The target was the (2Fe-2S) ferredoxin domain-containing protein of Paenibacillus pinisoli.

Target sequence: MMDSLEKHVFICDGICCVKKGDAHEVIAAFREELKATGMAAKIKVSEVRCMSRCADAGSMVVYPEGVWYQGVSTDDVREIVQQHFIEDRPVQERVAYSLSEEGKFVRSPLFPSDETIV

Starting nanobody, numbered sequentially: QVQLVESGGGLVQAGASLRLSCAASGSRVNIENNIMGWYRQAPGKQRELVAAIFDGVGTTNYADSVKGRFTISRDRAKNMVYLQMNSLKPEDTAVYYCNFQYFSSYRLYSSWGQGTQVTVSS

Predicted complex (target, then binder):
Amino acid sequence: MMDSLEKHVFICDGICCVKKGDAHEVIAAFREELKATGMAAKIKVSEVRCMSRCADAGSMVVYPEGVWYQGVSTDDVREIVQQHFIEDRPVQERVAYSLSEEGKFVRSPLFPSDETIV
Amino acid sequence: QVQLVESGGGLVQAGASLRLSCAASGSRVNIENNIMGWYRQAPGKQRELVAAIFDGVGTTNYADSVKGRFTISRDRAKNMVYLQMNSLKPEDTAVYYCNFQYFSSYRLYSSWGQGTQVTVSS
């Protein structure tokens, strides 16, 4: 039931995310880990073709917090589920964009500038 | 909250080295998986990232203009971050700001220092 959802995760399965990363394997790993941790009723996973963030391939967005991950691989799945989905602390090393207190999207200083993106 | 105090700026000649320090303190300074960084702003220019370092495994990122010359490091036990600046050039002249970013719940918080002036003369 949607009443029990705490988060909605959108994972890119478009051509860029499949070719630059293992999007189908990542999605399967998230679904399995959510089942294994008992979080499947609280976390909805939707596959989406493209979110126009191919420079950040391996893209994953977490709603409602507005955290945009980049470069997500199967190796990251357990950490994201445990640290972010269960403990509510985003895995900052993989965050490409997040919302500031002022509600503006802020680029992570751990990744190259995004100045040319439209 | 996190309070940041920069030090180590000054006037140097081109080719010299400086080491900037930033002392972090406050109720959130020990929060895990934070990012500390150095930004700079020259007169009439926008503030730009110089270098950043992640708390966890120490992942770093550098602006292209400083790669190979600047090194960011941190001492987690002392809550200090450093910027070693070698082979300084006049275009490195700017006010250098320390920055501390962390998540509390899923919200990103950011704190800034007051800045320290670095001036590189020819």

All structures and effects described here came from prediction rather than measurement and may not reflect real binding.

## Mutant 1

Together, the binder's CDR3 replacements Y102W and Y109R were predicted to boost binding greatly. R109 kept the tyrosine's packing against target E101 and added a salt bridge, while W102, like Y102, only grazed target Q92. Elsewhere, binder N33 gained hydrogen bonds to the target backbone at P90 and Q92. Neither replacement could be credited alone, and both entered the template for subsequent mutants.

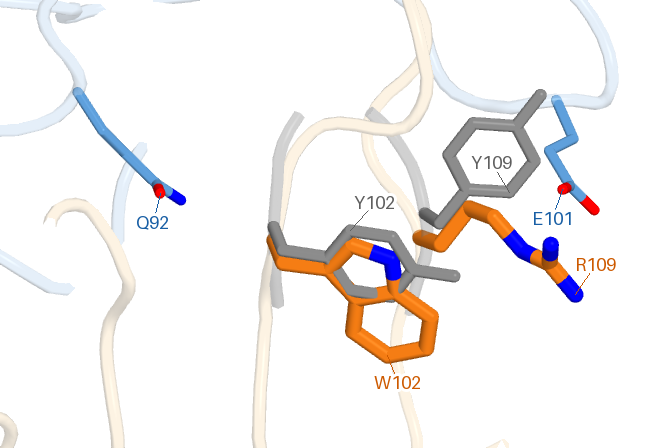
Y109R and Y102W with target Q92 and E101, showing old side chains in gray, new ones in orange and target residues in blue. Throughout, dashed lines are the polar contacts of just the one model drawn; the text counts only contacts that most of the models share.

## Mutant 2

With F54K, Q101W and R109H, the modelled complex weakened. In CDR2, K54 formed a salt bridge with target E93 but gave up the phenylalanine's packing on Q92. H109 reduced the salt bridge with target E101 to a hydrogen bond. The larger W101 reached target Q92 and S108, evidently without compensating, and the template was retained.

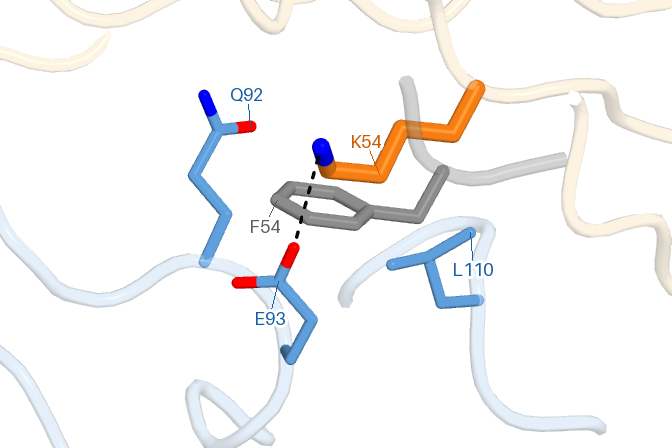
F54K with target Q92, E93 and L110.

## Mutant 3

With F103L and R107Y present, the binder's grip was expected to hold. L103 still packed against target P90, Q92 and S98, losing only V95, and Y107 kept target S100 and E101 but not L99. Both CDR3 positions apparently tolerated some loss of contact, but the template was unchanged.

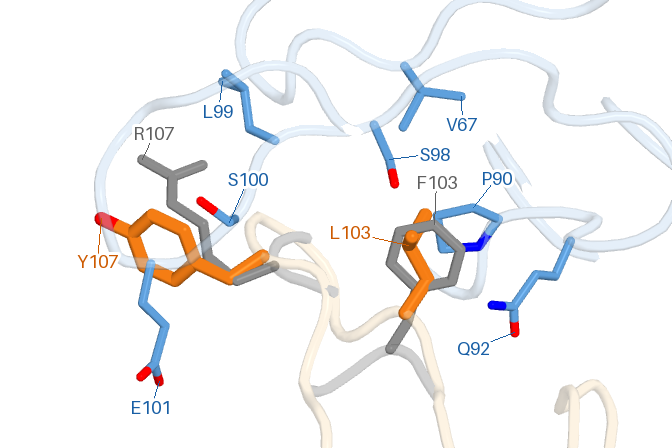
F103L and R107Y with target residues including P90, Q92, S100 and E101.

## Mutant 4

The binder carrying V57G, G58S and S105G was a stronger predicted hit than the template. S58 added a hydrogen bond to target E93, and binder N61 gained one to the backbone of target F111, although binder N33 lost its bonds. Positions 57 and 105 made little or no contact before or after, so the glycines may have acted through loop shape. This mutant became the template.

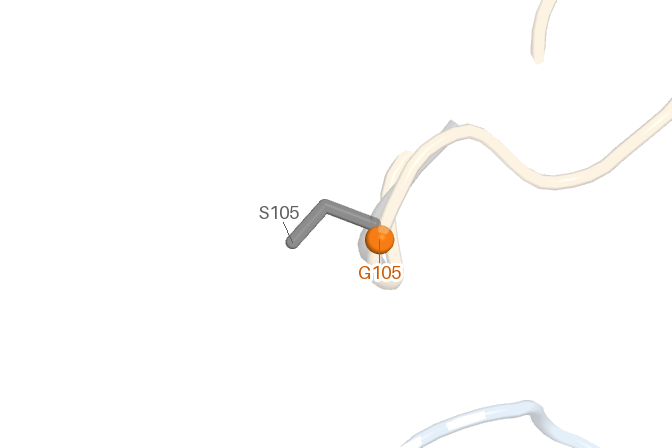
S105G, with no target residue close enough to be drawn.

## Mutant 5

The likely effect of D55N, S58D and R109Y was that binding became neither stronger nor weaker. Position 55 stayed clear of the target, D58 lost the hydrogen bond to target E93, and Y109 packed on target E101 without a salt bridge. Neither polar interaction therefore seemed essential. The template was kept.

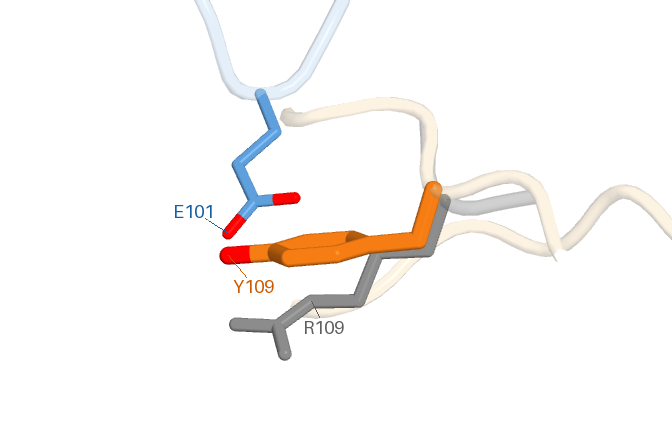
R109Y with target E101.

## Mutant 6

By the model's reckoning, the A52P, N61I and R107N mutant was a far weaker binder than the template. In the template, A52 rested on target P109, N61 hydrogen-bonded to the target backbone at P109 and F111, and R107 lay along target L99 to E101. The discarded mutant could not be placed reliably, leaving the cause unresolved.

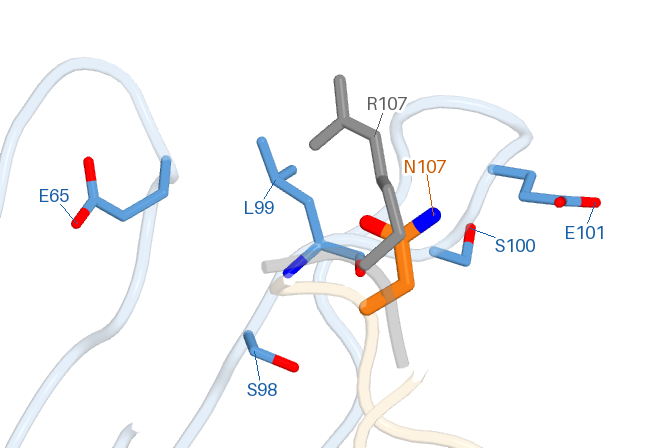
R107N with target residues including L99, S100 and E101.

## Mutant 7

F54N, T60I and F103S appeared in the prediction to compromise binding severely. N54 and S103 hydrogen-bonded to target E93 and Q92, respectively, but packing was lost on target Q92, E93, V95 and S98. Position 60 had been only marginally involved. Small polar groups were probably poor substitutes for the aromatic rings, and the template stood.

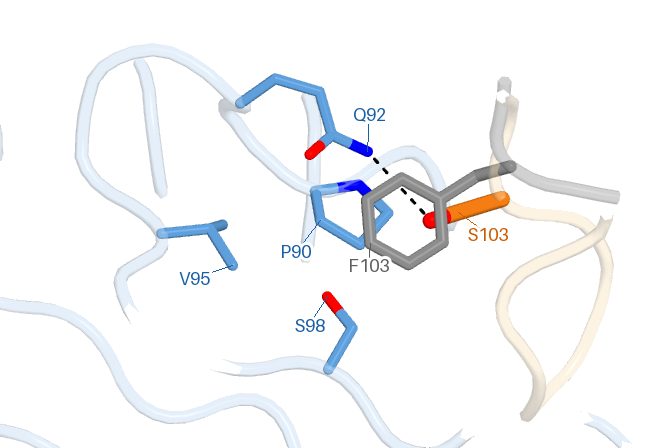
F103S with target P90, Q92, V95 and S98.

## Mutant 8

Owing to N61D and F103L, the computed complex weakened sharply, and neither was adopted. D61 touched target L110 and P112 but lost the backbone hydrogen bonds, consistent with a carboxylate being unable to donate to carbonyl oxygens. L103 lost target V95 and S98. Because F103L had been tolerated in mutant 3, N61D was the likelier cause.

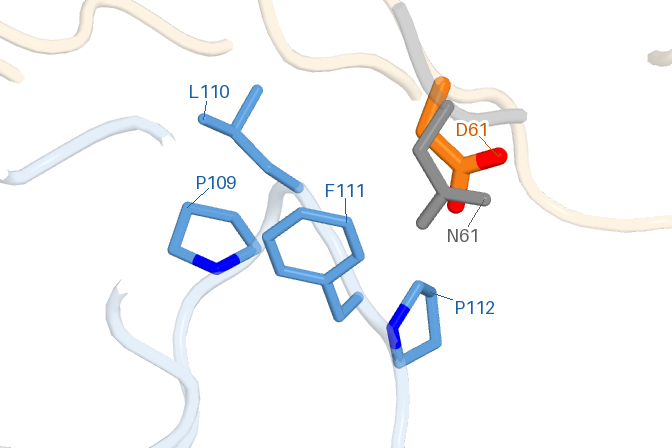
N61D with target P109, L110, F111 and P112.

## Mutant 9

Given T59G and L108E, the binder's hold was predicted to loosen. Glycine removed the threonine's hydrogen bond to target E93 and nearly all its packing. E108 preserved the main-chain bond with target L99 but exchanged nonpolar contact with V106 for hydrogen bonds to Q92 and S98. Either loss could have been responsible, and the template remained.

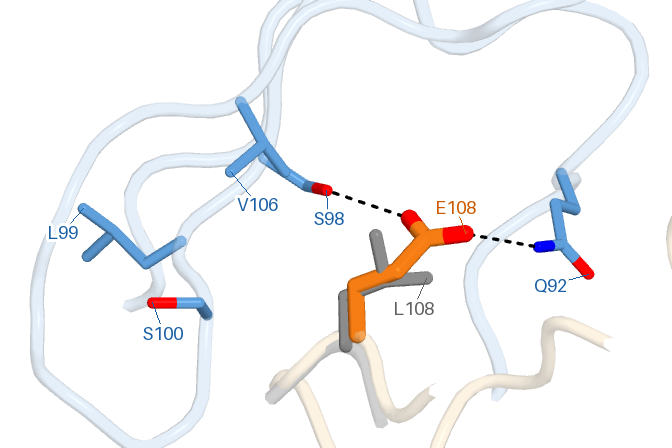
L108E with target Q92, S98, L99, S100 and V106.

## Mutant 10

The binder with I35T and N61W was a much weaker modelled hit than the template and was set aside. No dependable binding geometry emerged. Threonine plausibly offered less nonpolar surface where I35, in CDR1, had met target Q92, P109 and L110, while tryptophan may have been too bulky for the site of N61.

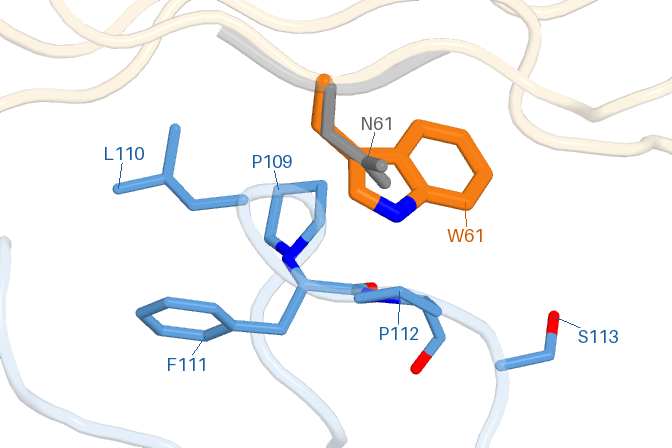
N61W laid onto the template's pose, with target P109 to S113.

## Mutant 11

The expected effect of I31D, D55N and S110E was stronger binding. None of these positions contacted the target steadily, before or after. Binder N33 regained its bonds to the target backbone at P90 and Q92, while binder S58 lost its bond to E93. The contacts did not explain how the replacements acted, but all were carried into the new template.

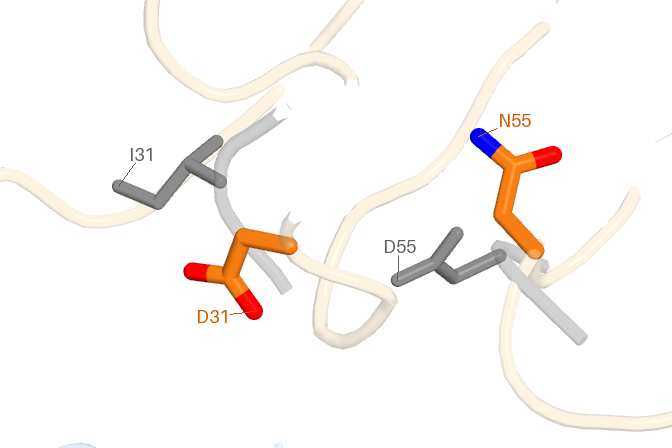
I31D and D55N, with no target residue close enough to be drawn.

## Mutant 12

According to the model, the I35V, F54L and T59I mutant bound more weakly than the template. V35 no longer reached target P109, L54 lost target Q92, and I59 lacked the hydroxyl that had bonded to target E93. Hydrophobicity alone thus seemed insufficient around target L110, and the replacements were dropped.

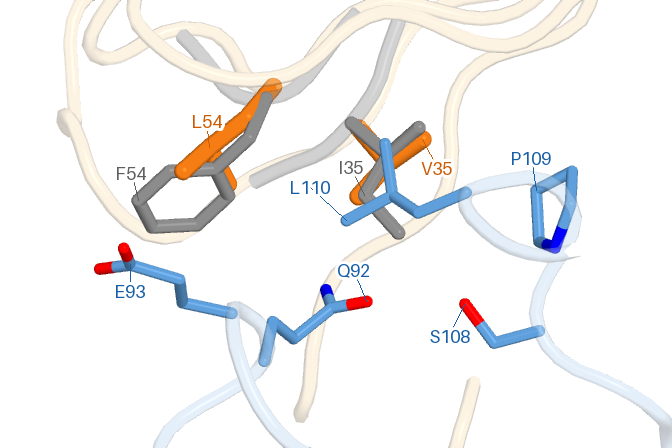
I35V and F54L with target residues including Q92, E93, P109 and L110.

## Mutant 13

N61I, Y106L and L108I were predicted to impair binding and were not retained. I61 forfeited the hydrogen bonds to the target backbone. L106 packed much as the tyrosine had, but without its bonds to target K7 and D88. I108 kept the main-chain bond with target L99 and broadened its packing, so the lost polar contacts were the more plausible explanation.

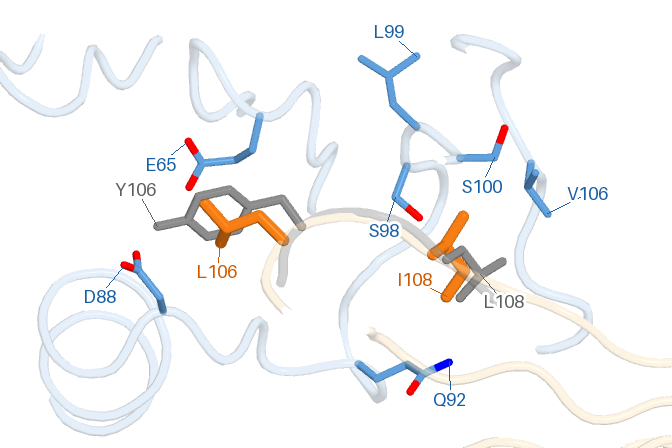
Y106L and L108I with target residues including E65, D88, L99 and V106.

## Mutant 14

With I35K, F54L and G105L, the predicted complex became far weaker. K35 hydrogen-bonded to target Q92 but placed a charge against nonpolar P109 and L110. L54 again lost target Q92, and L105 found no steady partner. Binder F103 also lost target Q92 and V95, suggesting wider disturbance. The template was left unaltered.

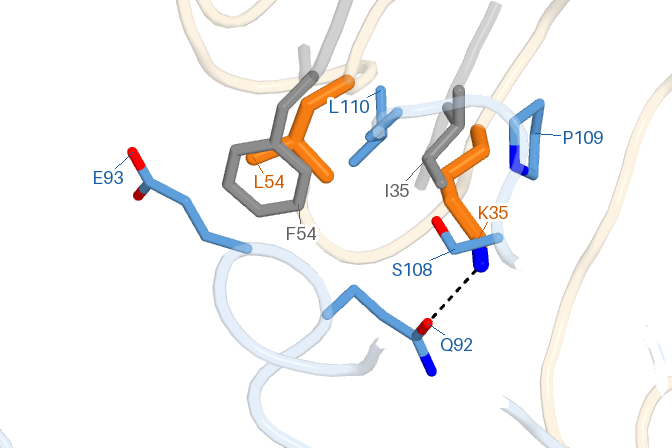
I35K and F54L with target residues including Q92, P109 and L110.

## Mutant 15

With I35E, F54H and L108Y in place, the computed hold slackened greatly. E35 lost target P109, H54 lost target Q92, and Y108 gained packing but lost the main-chain bond with target L99. Since acid and base alike had accompanied large declines, position 35 probably disfavored charge. These replacements were rejected.

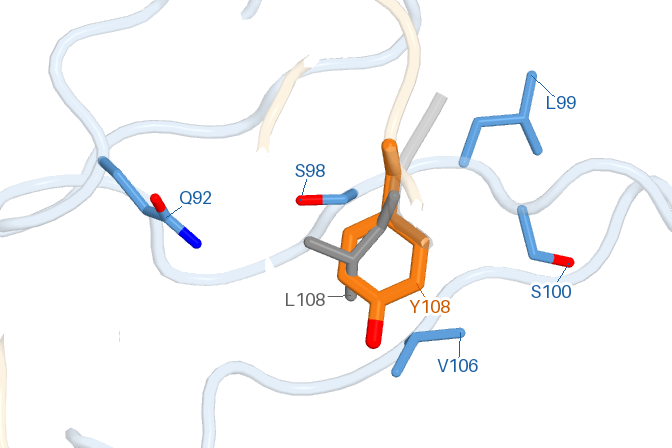
L108Y with target Q92, S98, L99, S100 and V106.

## Mutant 16

The binder bearing I35Y, N61Q and F103I was a far weaker predicted hit than the template. Y35 kept the isoleucine's partners and added hydrogen bonds to target Q92 and S108. However, the longer Q61 bonded to the target backbone at L110 instead of P109 and F111, and I103 lost target V95. The added bonds apparently could not offset these changes, and the template was retained.

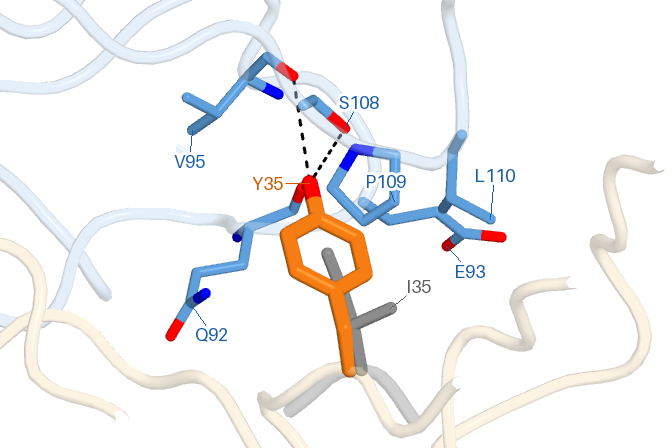
I35Y with target residues including Q92, S108, P109 and L110.

## Requirements of the target

The best design was mutant 11, predicted with a confident interface to bind far better than the starting nanobody. It carried I31D, D55N, V57G, G58S, Y102W, S105G, Y109R and S110E.

Final sequence: QVQLVESGGGLVQAGASLRLSCAASGSRVNDENNIMGWYRQAPGKQRELVAAIFNGGSTTNYADSVKGRFTISRDRAKNMVYLQMNSLKPEDTAVYYCNFQWFSGYRLRESWGQGTQVTVSS

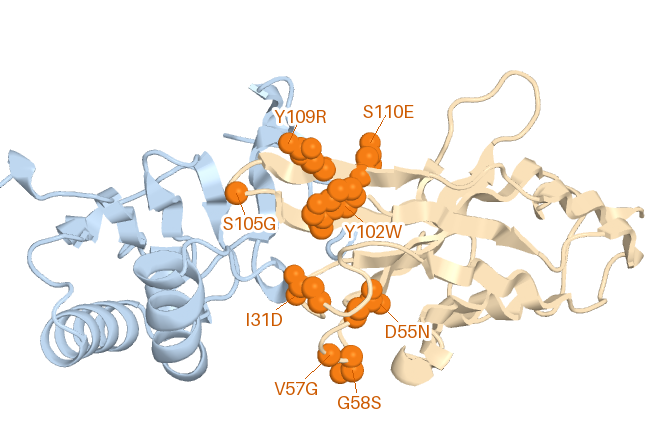
The final complex, with the target pale blue, the binder pale orange and side chains differing from the start as orange spheres.

Although no replacement was tested alone, the predictions favored close nonpolar packing around target Q92, P109 and L110, supplied by binder I35 and F54 and supported by A52. They also favored specific polar groups in the binder: the N61 amide against the target backbone, the T59 hydroxyl at target E93 and the Y106 hydroxyl near target K7 and D88. Position 103 suited phenylalanine or possibly leucine, and 108 an aliphatic residue preserving the main-chain bond with target L99. Arginine at 109 complemented target E101 but seemed dispensable.

The predictions argued against replacing N61, charging position 35, or trading the packing at 54 and 103 for small polar side chains, even when these formed new hydrogen bonds.